# Swaps in a minibinder against a bacterial HTH-type transcriptional regulator

Target, a bacterial helix-turn-helix (HTH) transcriptional regulator: MNAATSRIIEQFGVILHLEGYSRVAGRVFGLLLLSEAPRALGELADELAVSKASVSVNARLLEQQGVVERVGQSGDRQDYYIISPDILTRTVEQRIARWQRLLDVISATKEIVASQSDVLLARLENLEAAHRFQLASMADALEQWRTRPRHTSAVKQAEYA

Starting minibinder, 89 residues: SLFANFDFDFDDDNDDERLGKAFLKNFLDILDDDEDFDFDDDDGLTPEEIRKAYLDAGIDLLDSFKDNNGISDDSTEKAKEQLKKILGL

Co-folded model of the target and the binder:
């Protein structure tokens, strides 16, 4: 792996770490993003210069988050990993679900404070309104993404070889 | 499950300890589901070296989990010690 590629992968490590992933998870993501073919656990570990244990647990956590997927290869028992083809949909859906749970907690909290404090109730109502607005925006963005025009350049590239 | 018999030493009435326990259960489920997970010699590593590699990975993930969930340092260190016991280290 060349120095420029290594630096880009380290940058993904830093960026995803700021988003709440481990540094290794971010590097796995970066390497998979730059891979044209599915990658086996051992290949990822070798190229990232980290243990198989570290890649294994981080790749499985990325899979649970919908960022990567495990795929099989014919005649090979090993698990291979790719970036999820549906990564934006999967990650936005998870954020929507998390914020819906937050709204449920806010609603329950409003019931507790409604008879106790007009100030706290108003604060919770403002927080609720802000999060409902953002949820609607995320749902709209996800629908626009689902109906976007698609490109076929990768298929055309294989035809010119 | 390889880890189904471990008795976690957590106080279920403590919110931080419950979160640490939930993290560990998920981590161990990942290990148990991984058919390539093997304490026997793998790539020339001793079983102890393999266990230490998983411990180091789990410690790194627990530190990230603490930062993202606001778990106390004390509860995070307790989860790390439980992980060490579970891995036989």
């Amino acid at each position: 792996m060349n120095a420029a590629t290594s630096r880009i992968i380290e940058q993904f490590g830093v960026i995803l770490h700021l988003e709440g992933y481990s540094r290794v998870a971010g590097r796995v993501f970066g390497l998979l993003l730059l891979s044209e073919a599915p990658r086996a656990l051992g290949e990822l570990a070798d190229e990232l210069a980290v243990s198989k244990a570290s890649v294994s647990v981080n790749a499985r956590l990325l899979e649970q988050q919908g960022v990567v997927e495990r795929v099989g290869q014919s005649g090979d028992r090993q698990d291979y990993y790719i970036i999820s083809p549906d990564i934006l949909t999967r990650t936005v859906e998870q954020r929507i679900a998390r914020w819906q749970r937050l709204l449920d907690v806010i609603s329950a909290t409003k019931e507790i404070v409604a008879s106790q404090s007009d100030v706290l109730l108003a604060r919770l109502e403002n927080l609720e309104a802000a999060h409902r607005f953002q949820l609607a925006s995320m749902a709209d963005a996800l629908e626009q993404w689902r109906t976007r025009p698609r490109h076929t350049s990768a298929v055309k590239q294989a035809e010119y070889a | 499950s390889l880890f189904a018999n471990f008795d976690f030493d957590f106080d279920d009435d403590n919110d931080d300890e419950r979160l640490g326990k939930a993290f560990l259960k998920n981590f161990l489920d990942i290990l148990d589901d991984d058919e390539d997970f093997d304490f026997d010699d793998d790539d020339g590593l001793t079983p102890e070296e393999i266990r230490k590699a998983y411990l180091d990975a789990g410690i790194d993930l627990l530190d990230s989990f603490k930062d993202n969930n606001g778990i106390s340092d004390d509860s995070t260190e307790k989860a790390k010690e439980q992980l060490k016991k579970i891995l036989g280290l």

The site was mostly helical and centred on target Val57. From the binder's first helix, Phe27 lay against target Val57, and Ile30 against target Arg60, Leu61 and Gln64. From its second, Tyr54 covered target Ala53 and Val57, Ala57 met target Ser54, and Leu61 rested on target Val57 and Leu61. Around this core, binder Asp33 and Asp43 formed salt bridges with target Arg60 and Lys52, respectively, and binder Asn68 hydrogen-bonded to the backbone of target Gly20.

All structures and binding effects described here were computed, and none was measured. Swaps always refer to binder residues.

1. One change was made to the binder, p.Ser64Gln, and the predicted outcome was an improvement on the starting design. Binder Ser64, in the second helix, had only grazed target His17 and Ser22. Glutamine hydrogen-bonded to target His17 and lay against target Tyr21 and Ser22, suggesting that its extra length brought a polar group within reach. This mutant became the running best.

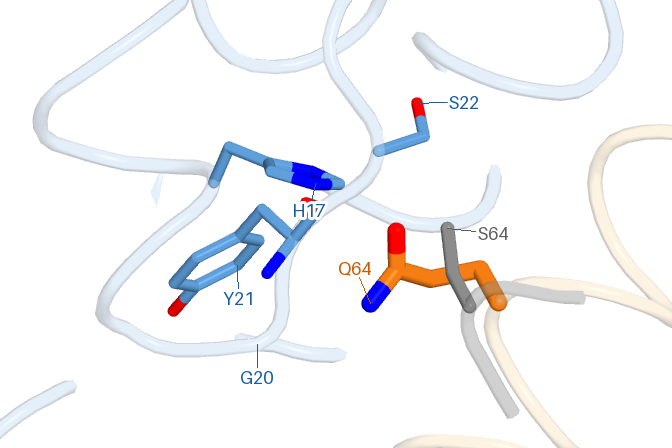
The p.Ser64Gln swap, with the old side chain in gray, the new one in orange, and target His17, Gly20, Tyr21 and Ser22 in blue. Here and below, any dashes link polar atoms that lie close in one sampled model; the text follows the consensus of the predictions, so the two can differ.

2. With p.Asp34His in place, predicted binding fell. The binder's loop aspartate had hydrogen-bonded to target Ser56, although it sat near the like charge of target Asp79. Histidine leaned on target Arg60 instead, and the binder docked differently. Any relief from charge repulsion apparently did not make up for the rearrangement.

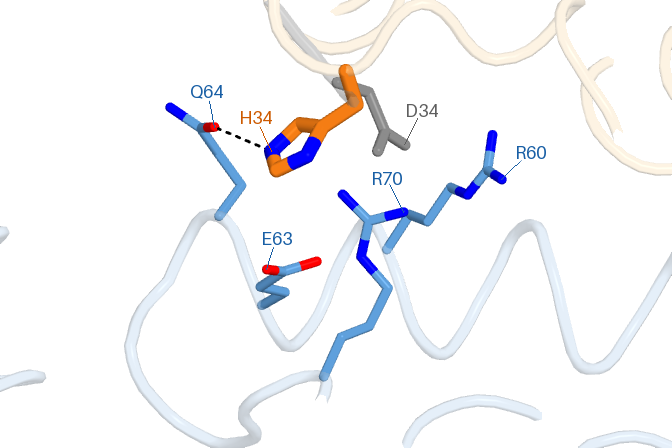
The p.Asp34His swap near target Arg60, Glu63, Gln64 and Arg70, with the old binder overlaid on the new pose.

3. The binder with p.Gln64Met was a weaker predicted hit than the running best. Methionine touched target His17 and Gly20 in a different pose, without the hydrogen bond to the histidine. Since methionine and glutamine are similar in size, polarity seemed to matter here as well as reach.

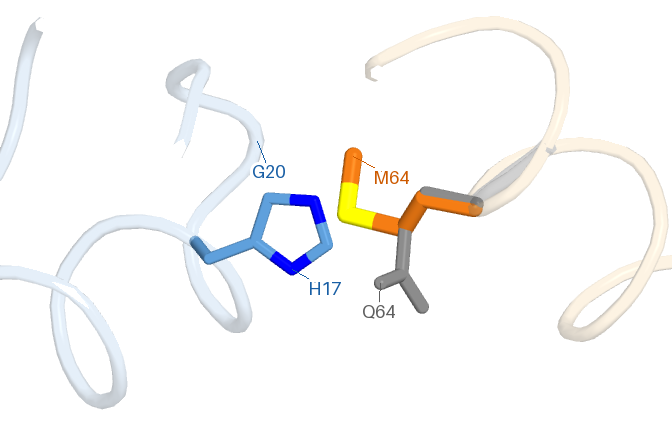
The p.Gln64Met swap near target His17 and Gly20, with the old binder overlaid on the new pose.

4. For p.Ile30Leu, p.Asp34Glu, p.Glu35Tyr and p.Asp36Glu together, predicted affinity was compromised. Binder Ile30 had nestled against target Val57, Arg60 and Leu61, whereas leucine, in a changed pose, only brushed target Gln64 and Gln65. The binder's loop lost hydrogen bonds to target Ser56 and Arg77. Its new tyrosine met target Glu63 and Gln64, but neither glutamate found a lasting partner. Losses in the core and the loop could not be weighed separately.

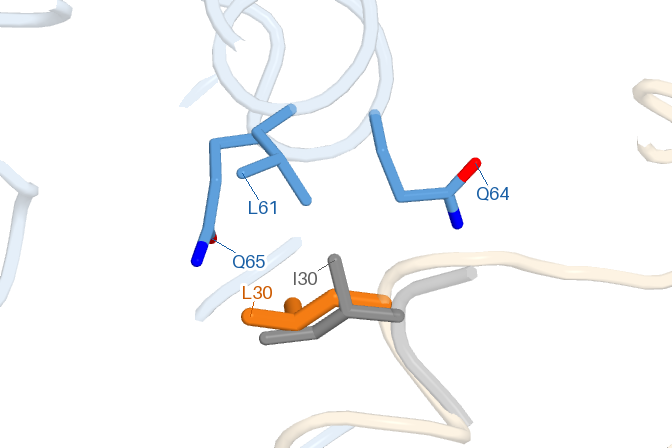
The p.Ile30Leu swap near target Leu61, Gln64 and Gln65, with the old binder overlaid on the new pose.

5. The binder was altered by p.Phe10Leu, p.Asp34Ile, p.Glu35Gly and p.Gln64Asp, and its modelled grip was greatly loosened. Binder Phe10 had made no stable contact, but binder Asp34, Glu35 and Gln64 had been hydrogen-bonded to target Ser56, Arg77 and His17, respectively. The mutant could not be placed reliably on the target, so no new contacts could explain the loss.

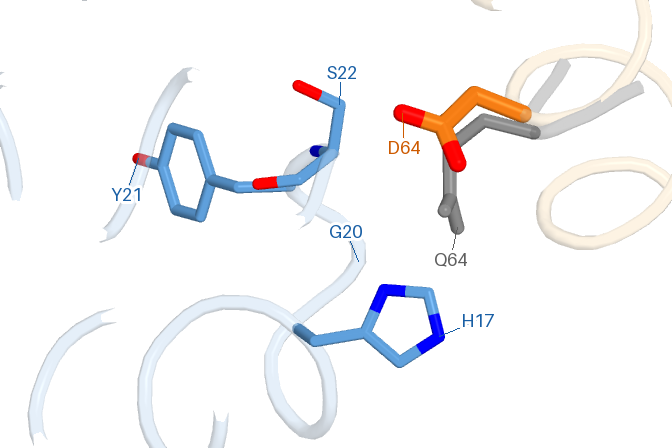
The p.Gln64Asp swap, overlaid on the earlier pose, near target His17, Gly20, Tyr21 and Ser22.

6. As for p.Ala53Glu, the binder was predicted to end up binding better. The alanine, in the binder's second helix, had scarcely reached target Ala53, while glutamate settled against target Ser51. A longer, polar side chain plausibly suited this polar edge of the site, although no salt bridge appeared. The swap joined p.Ser64Gln in the running best.

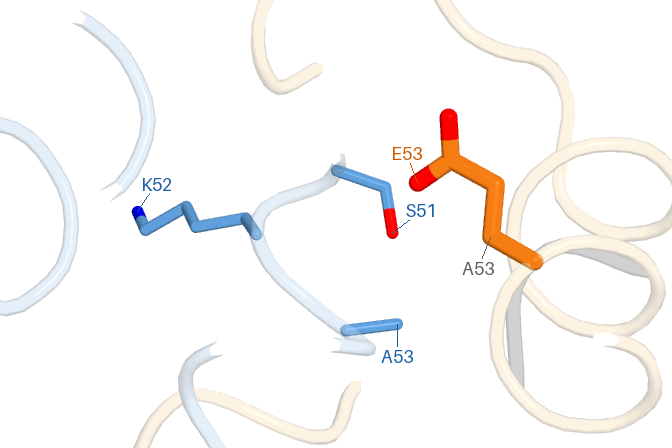
The p.Ala53Glu swap beside target Ser51, Lys52 and Ala53.

7. The swap p.Asp60Glu was made, and the predicted outcome was essentially no change. Binder Asp60, in the second helix, had no lasting partner, and the longer glutamate only skimmed target Val24 and Ser54. Such light contact apparently added little, and the swap was not kept.

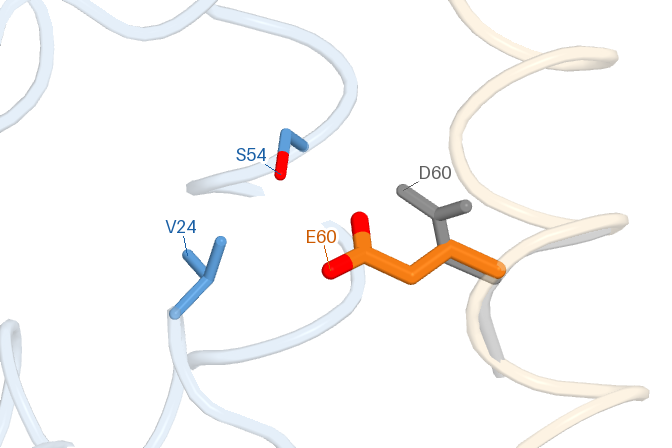
The p.Asp60Glu swap beside target Val24 and Ser54.

8. With p.Asn26Gln, p.Glu35Gly, p.Gln64Asp and p.Asn68Tyr in place, computed binding fell. Binder position 26 kept its hydrogen bond to target Gln64, glycine removed a like charge near target Asp79, and binder Phe39 gained contact with target Leu41, Lys52 and Ala53. However, binder positions 64 and 68, while still touching the target, lost their hydrogen bonds to its His17 and Gly20. Those losses may have outweighed the gains.

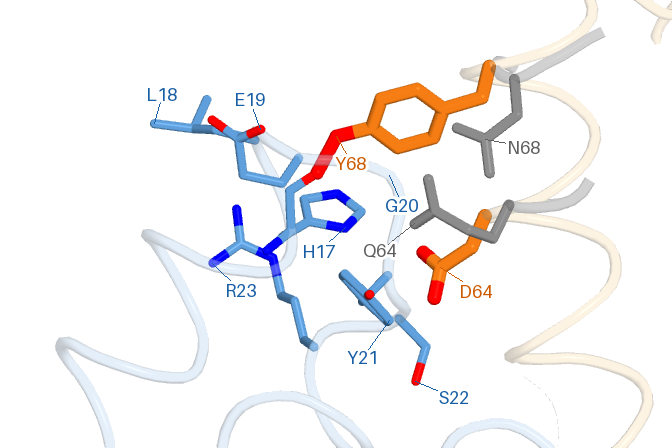
The p.Gln64Asp and p.Asn68Tyr swaps along the target stretch from His17 to Arg23.

9. The binder with p.Leu31Met, p.Glu53Tyr, p.Leu61Val and p.Gln64Phe was a far weaker predicted hit than the running best. No dependable pose emerged. Valine may have been too short to cover target Val57 and Leu61, and phenylalanine could not reproduce glutamine's side-chain hydrogen bonding, but the four effects were not separable.

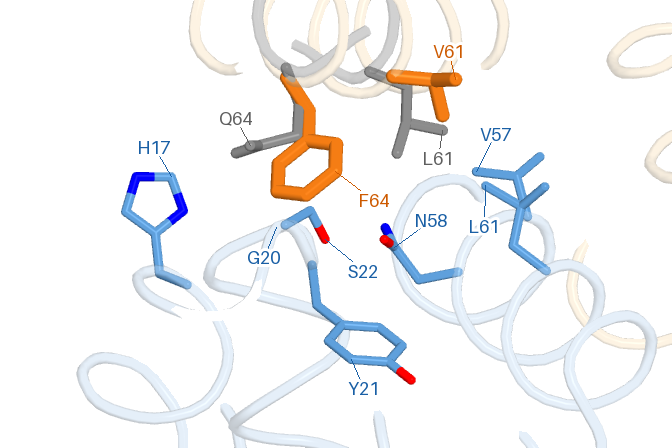
The p.Gln64Phe and p.Leu61Val swaps, overlaid on the earlier pose, near target His17, Ser22, Val57 and Leu61.

10. For p.Leu31Ile, p.Asp42Asn, p.Ala57Gly and p.Gln64Ile, expected affinity was severely compromised, and the binder's placement became uncertain. Binder Leu31 and Asp42 had made little or no contact, whereas binder Ala57 had rested on target Ser54 and binder Gln64 had bonded to target His17 and Gly20. Lost hydrogen bonds and a helix destabilized by glycine were both possible causes.

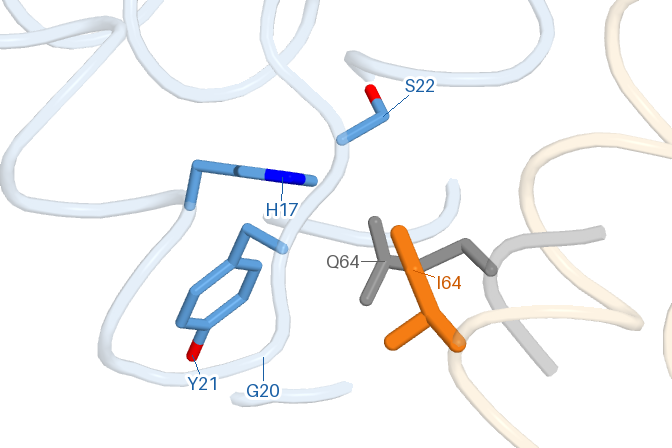
The p.Gln64Ile swap beside target His17, Gly20, Tyr21 and Ser22.

11. The binder was altered by p.Phe27Val, p.Leu31Tyr, p.Glu35Tyr and p.Leu61Pro, which sharply loosened its predicted grip and left no trustworthy pose. Binder Phe27 and Leu61 had both pressed on target Val57, and both were shortened. Proline also lacks the backbone NH that a helix relies on, so it may have distorted the second helix.

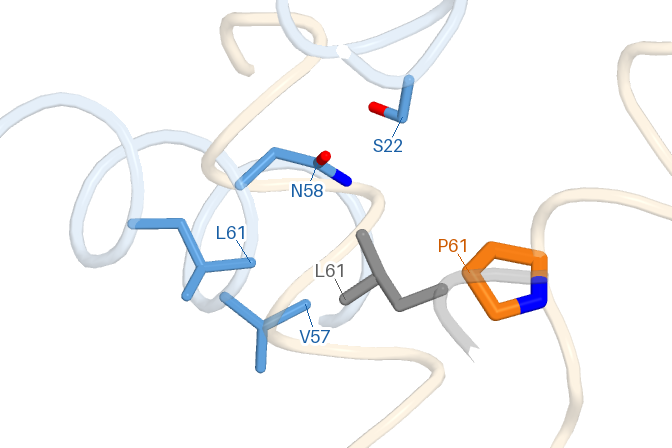
The p.Leu61Pro swap, overlaid on the earlier pose, near target Ser22, Val57, Asn58 and Leu61.

12. As for p.Ile30His, the mutant ended up binding far worse in the prediction. Binder Ile30 had fitted against target Arg60, Leu61 and Gln64, and this swap alone left the complex without a reliable arrangement. A flat, polar ring was probably a poor substitute for a branched hydrocarbon in that space.

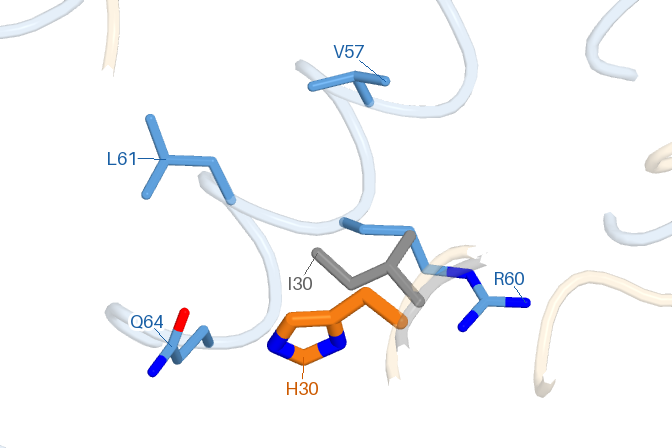
The p.Ile30His swap among target Val57, Arg60, Leu61 and Gln64.

13. The swaps p.Asn26Asp, p.Glu35Phe, p.Tyr54Phe and p.Gln64Ala were made, and the predicted outcome was a steep decline. Binder Phe54 still covered target Ala53 and Val57, while binder Phe35 found no steady partner. Binder Asp26 lost the hydrogen bond to target Gln64, and binder Ala64 retained only contact with target Ser22. The pose shifted, and binder Asn68 lost its bond to target Gly20. The combined loss of hydrogen bonds seemed the likeliest cause.

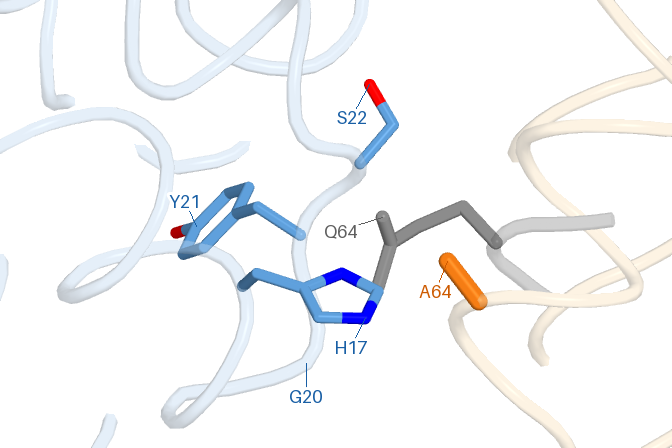
The p.Gln64Ala swap beside target His17, Gly20, Tyr21 and Ser22.

14. With p.Glu53Tyr alone in place, modelled binding fell sharply. Glutamate had lain against target Ser51, and the tyrosine mutant could not be positioned with confidence. Because alanine had been tolerated here, the bulky ring was a likelier cause than the lost charge alone. This swap might also have accounted for much of the loss in mutant 9.

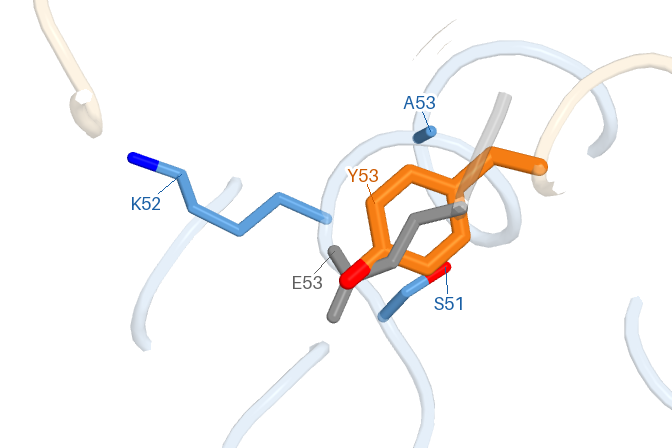
The p.Glu53Tyr swap beside target Ser51, Lys52 and Ala53.

15. The binder with p.Phe27Leu was a weaker predicted hit than the running best. Phenylalanine had sat against target Val57, which leucine hardly reached. Hydrophobicity alone appeared insufficient without the ring's size.

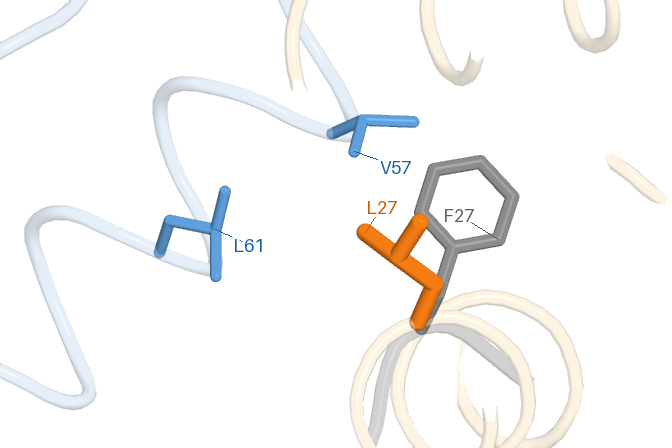
The p.Phe27Leu swap beside target Val57 and Leu61.

16. For p.Gly20Ala, p.Asp34Ile, p.Gln64Asp and p.Asp67Glu, predicted affinity was improved. Binder Asp64 gave up glutamine's hydrogen bonds but gained a salt bridge to target Arg23 and a bond to its backbone. Binder Glu67, where aspartate had found no partner, also paired with that arginine and hydrogen-bonded to target His17. In the shifted pose, binder Asn68 gained a bond to the backbone of target Tyr21, while binder Asp33 lost its salt bridge and binder Glu53 eased off target Ser51. Binder Ile34 only grazed the target, without the bond to its Ser56, and binder Ala20 stayed clear of it. The paired acids plausibly drove the gain, but no swap was isolated, and p.Gln64Asp had also appeared in the poorer mutants 5 and 8. All four swaps entered the running best.

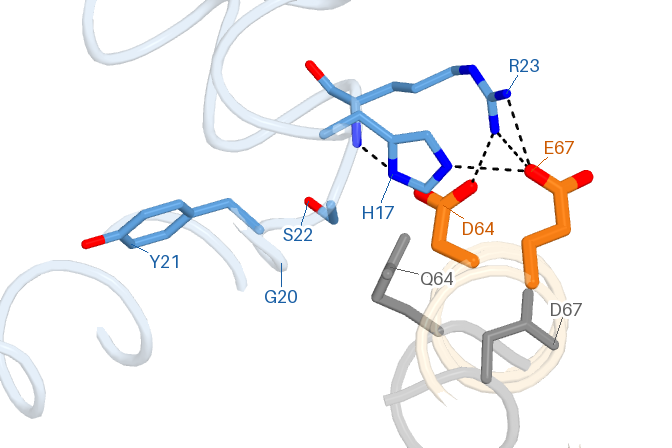
The p.Gln64Asp and p.Asp67Glu swaps beside target His17, Gly20, Tyr21, Ser22 and Arg23.

17. The binder was altered by p.Glu53Asp, and its predicted grip stayed about as it was. Both acids only brushed target Ser51 and Ala53. Elsewhere, binder Ile34 settled onto target Ser56 and binder Glu67 lost its salt bridge to target Arg23, changes that may have been minor or offsetting. The swap was not kept.

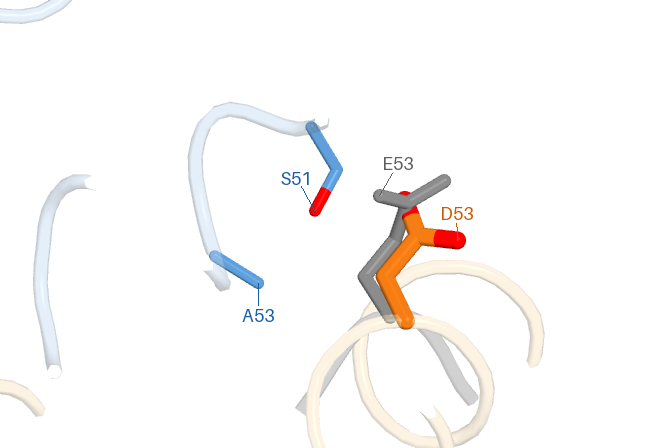
The p.Glu53Asp swap beside target Ser51 and Ala53.

Mutant 16 was the overall best and was predicted to bind far better than the starting design. Its net swaps were p.Gly20Ala, p.Asp34Ile, p.Ala53Glu, p.Ser64Asp and p.Asp67Glu.

Final sequence: SLFANFDFDFDDDNDDERLAKAFLKNFLDILDDIEDFDFDDDDGLTPEEIRKEYLDAGIDLLDDFKENNGISDDSTEKAKEQLKKILGL

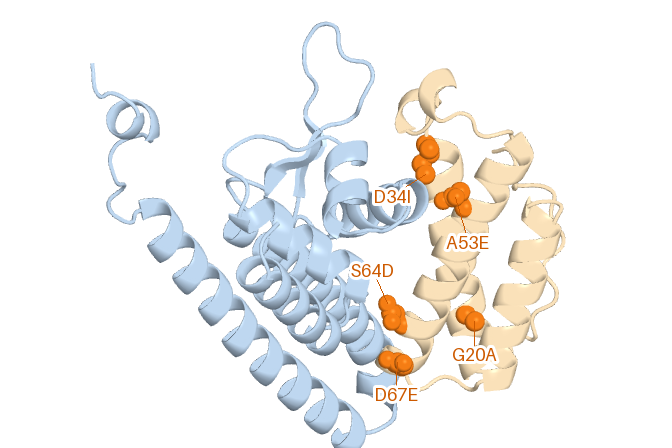
The whole final complex, with the target in pale blue, the binder in pale orange, and side chains that differ from the start as orange spheres.

Overall, the predictions favored a hydrophobic core over target Val57 and its neighbours, formed by binder Phe27, Ile30, Tyr54, Ala57 and Leu61. Single swaps supported the aromatic ring at binder position 27 and the branched hydrocarbon at 30, while the other core positions were changed only in combinations.

Around that core, they favored polar side chains. Facing the target stretch from His17 to Arg23, binder position 64 did well as glutamine, or as aspartate in a design that also had Glu67 and retained Asn68. Binder position 53, near target Ser51, favored glutamate, with aspartate comparable. The final rim also paired binder Asn26 with target Gln64, binder Asp38 with target Ser56, and binder Asp40 and Asp43 with target Arg77 and Lys52, while binder Phe39 rested on target Lys52 and Ala53.

In the binder, the predictions disfavored leucine at 27, histidine at 30 or 34, tyrosine at 53 and nonpolar side chains at 64. Less directly, the combined swaps argued against putting glycine or proline in the second helix, and against giving up rim hydrogen bonds without making new ones.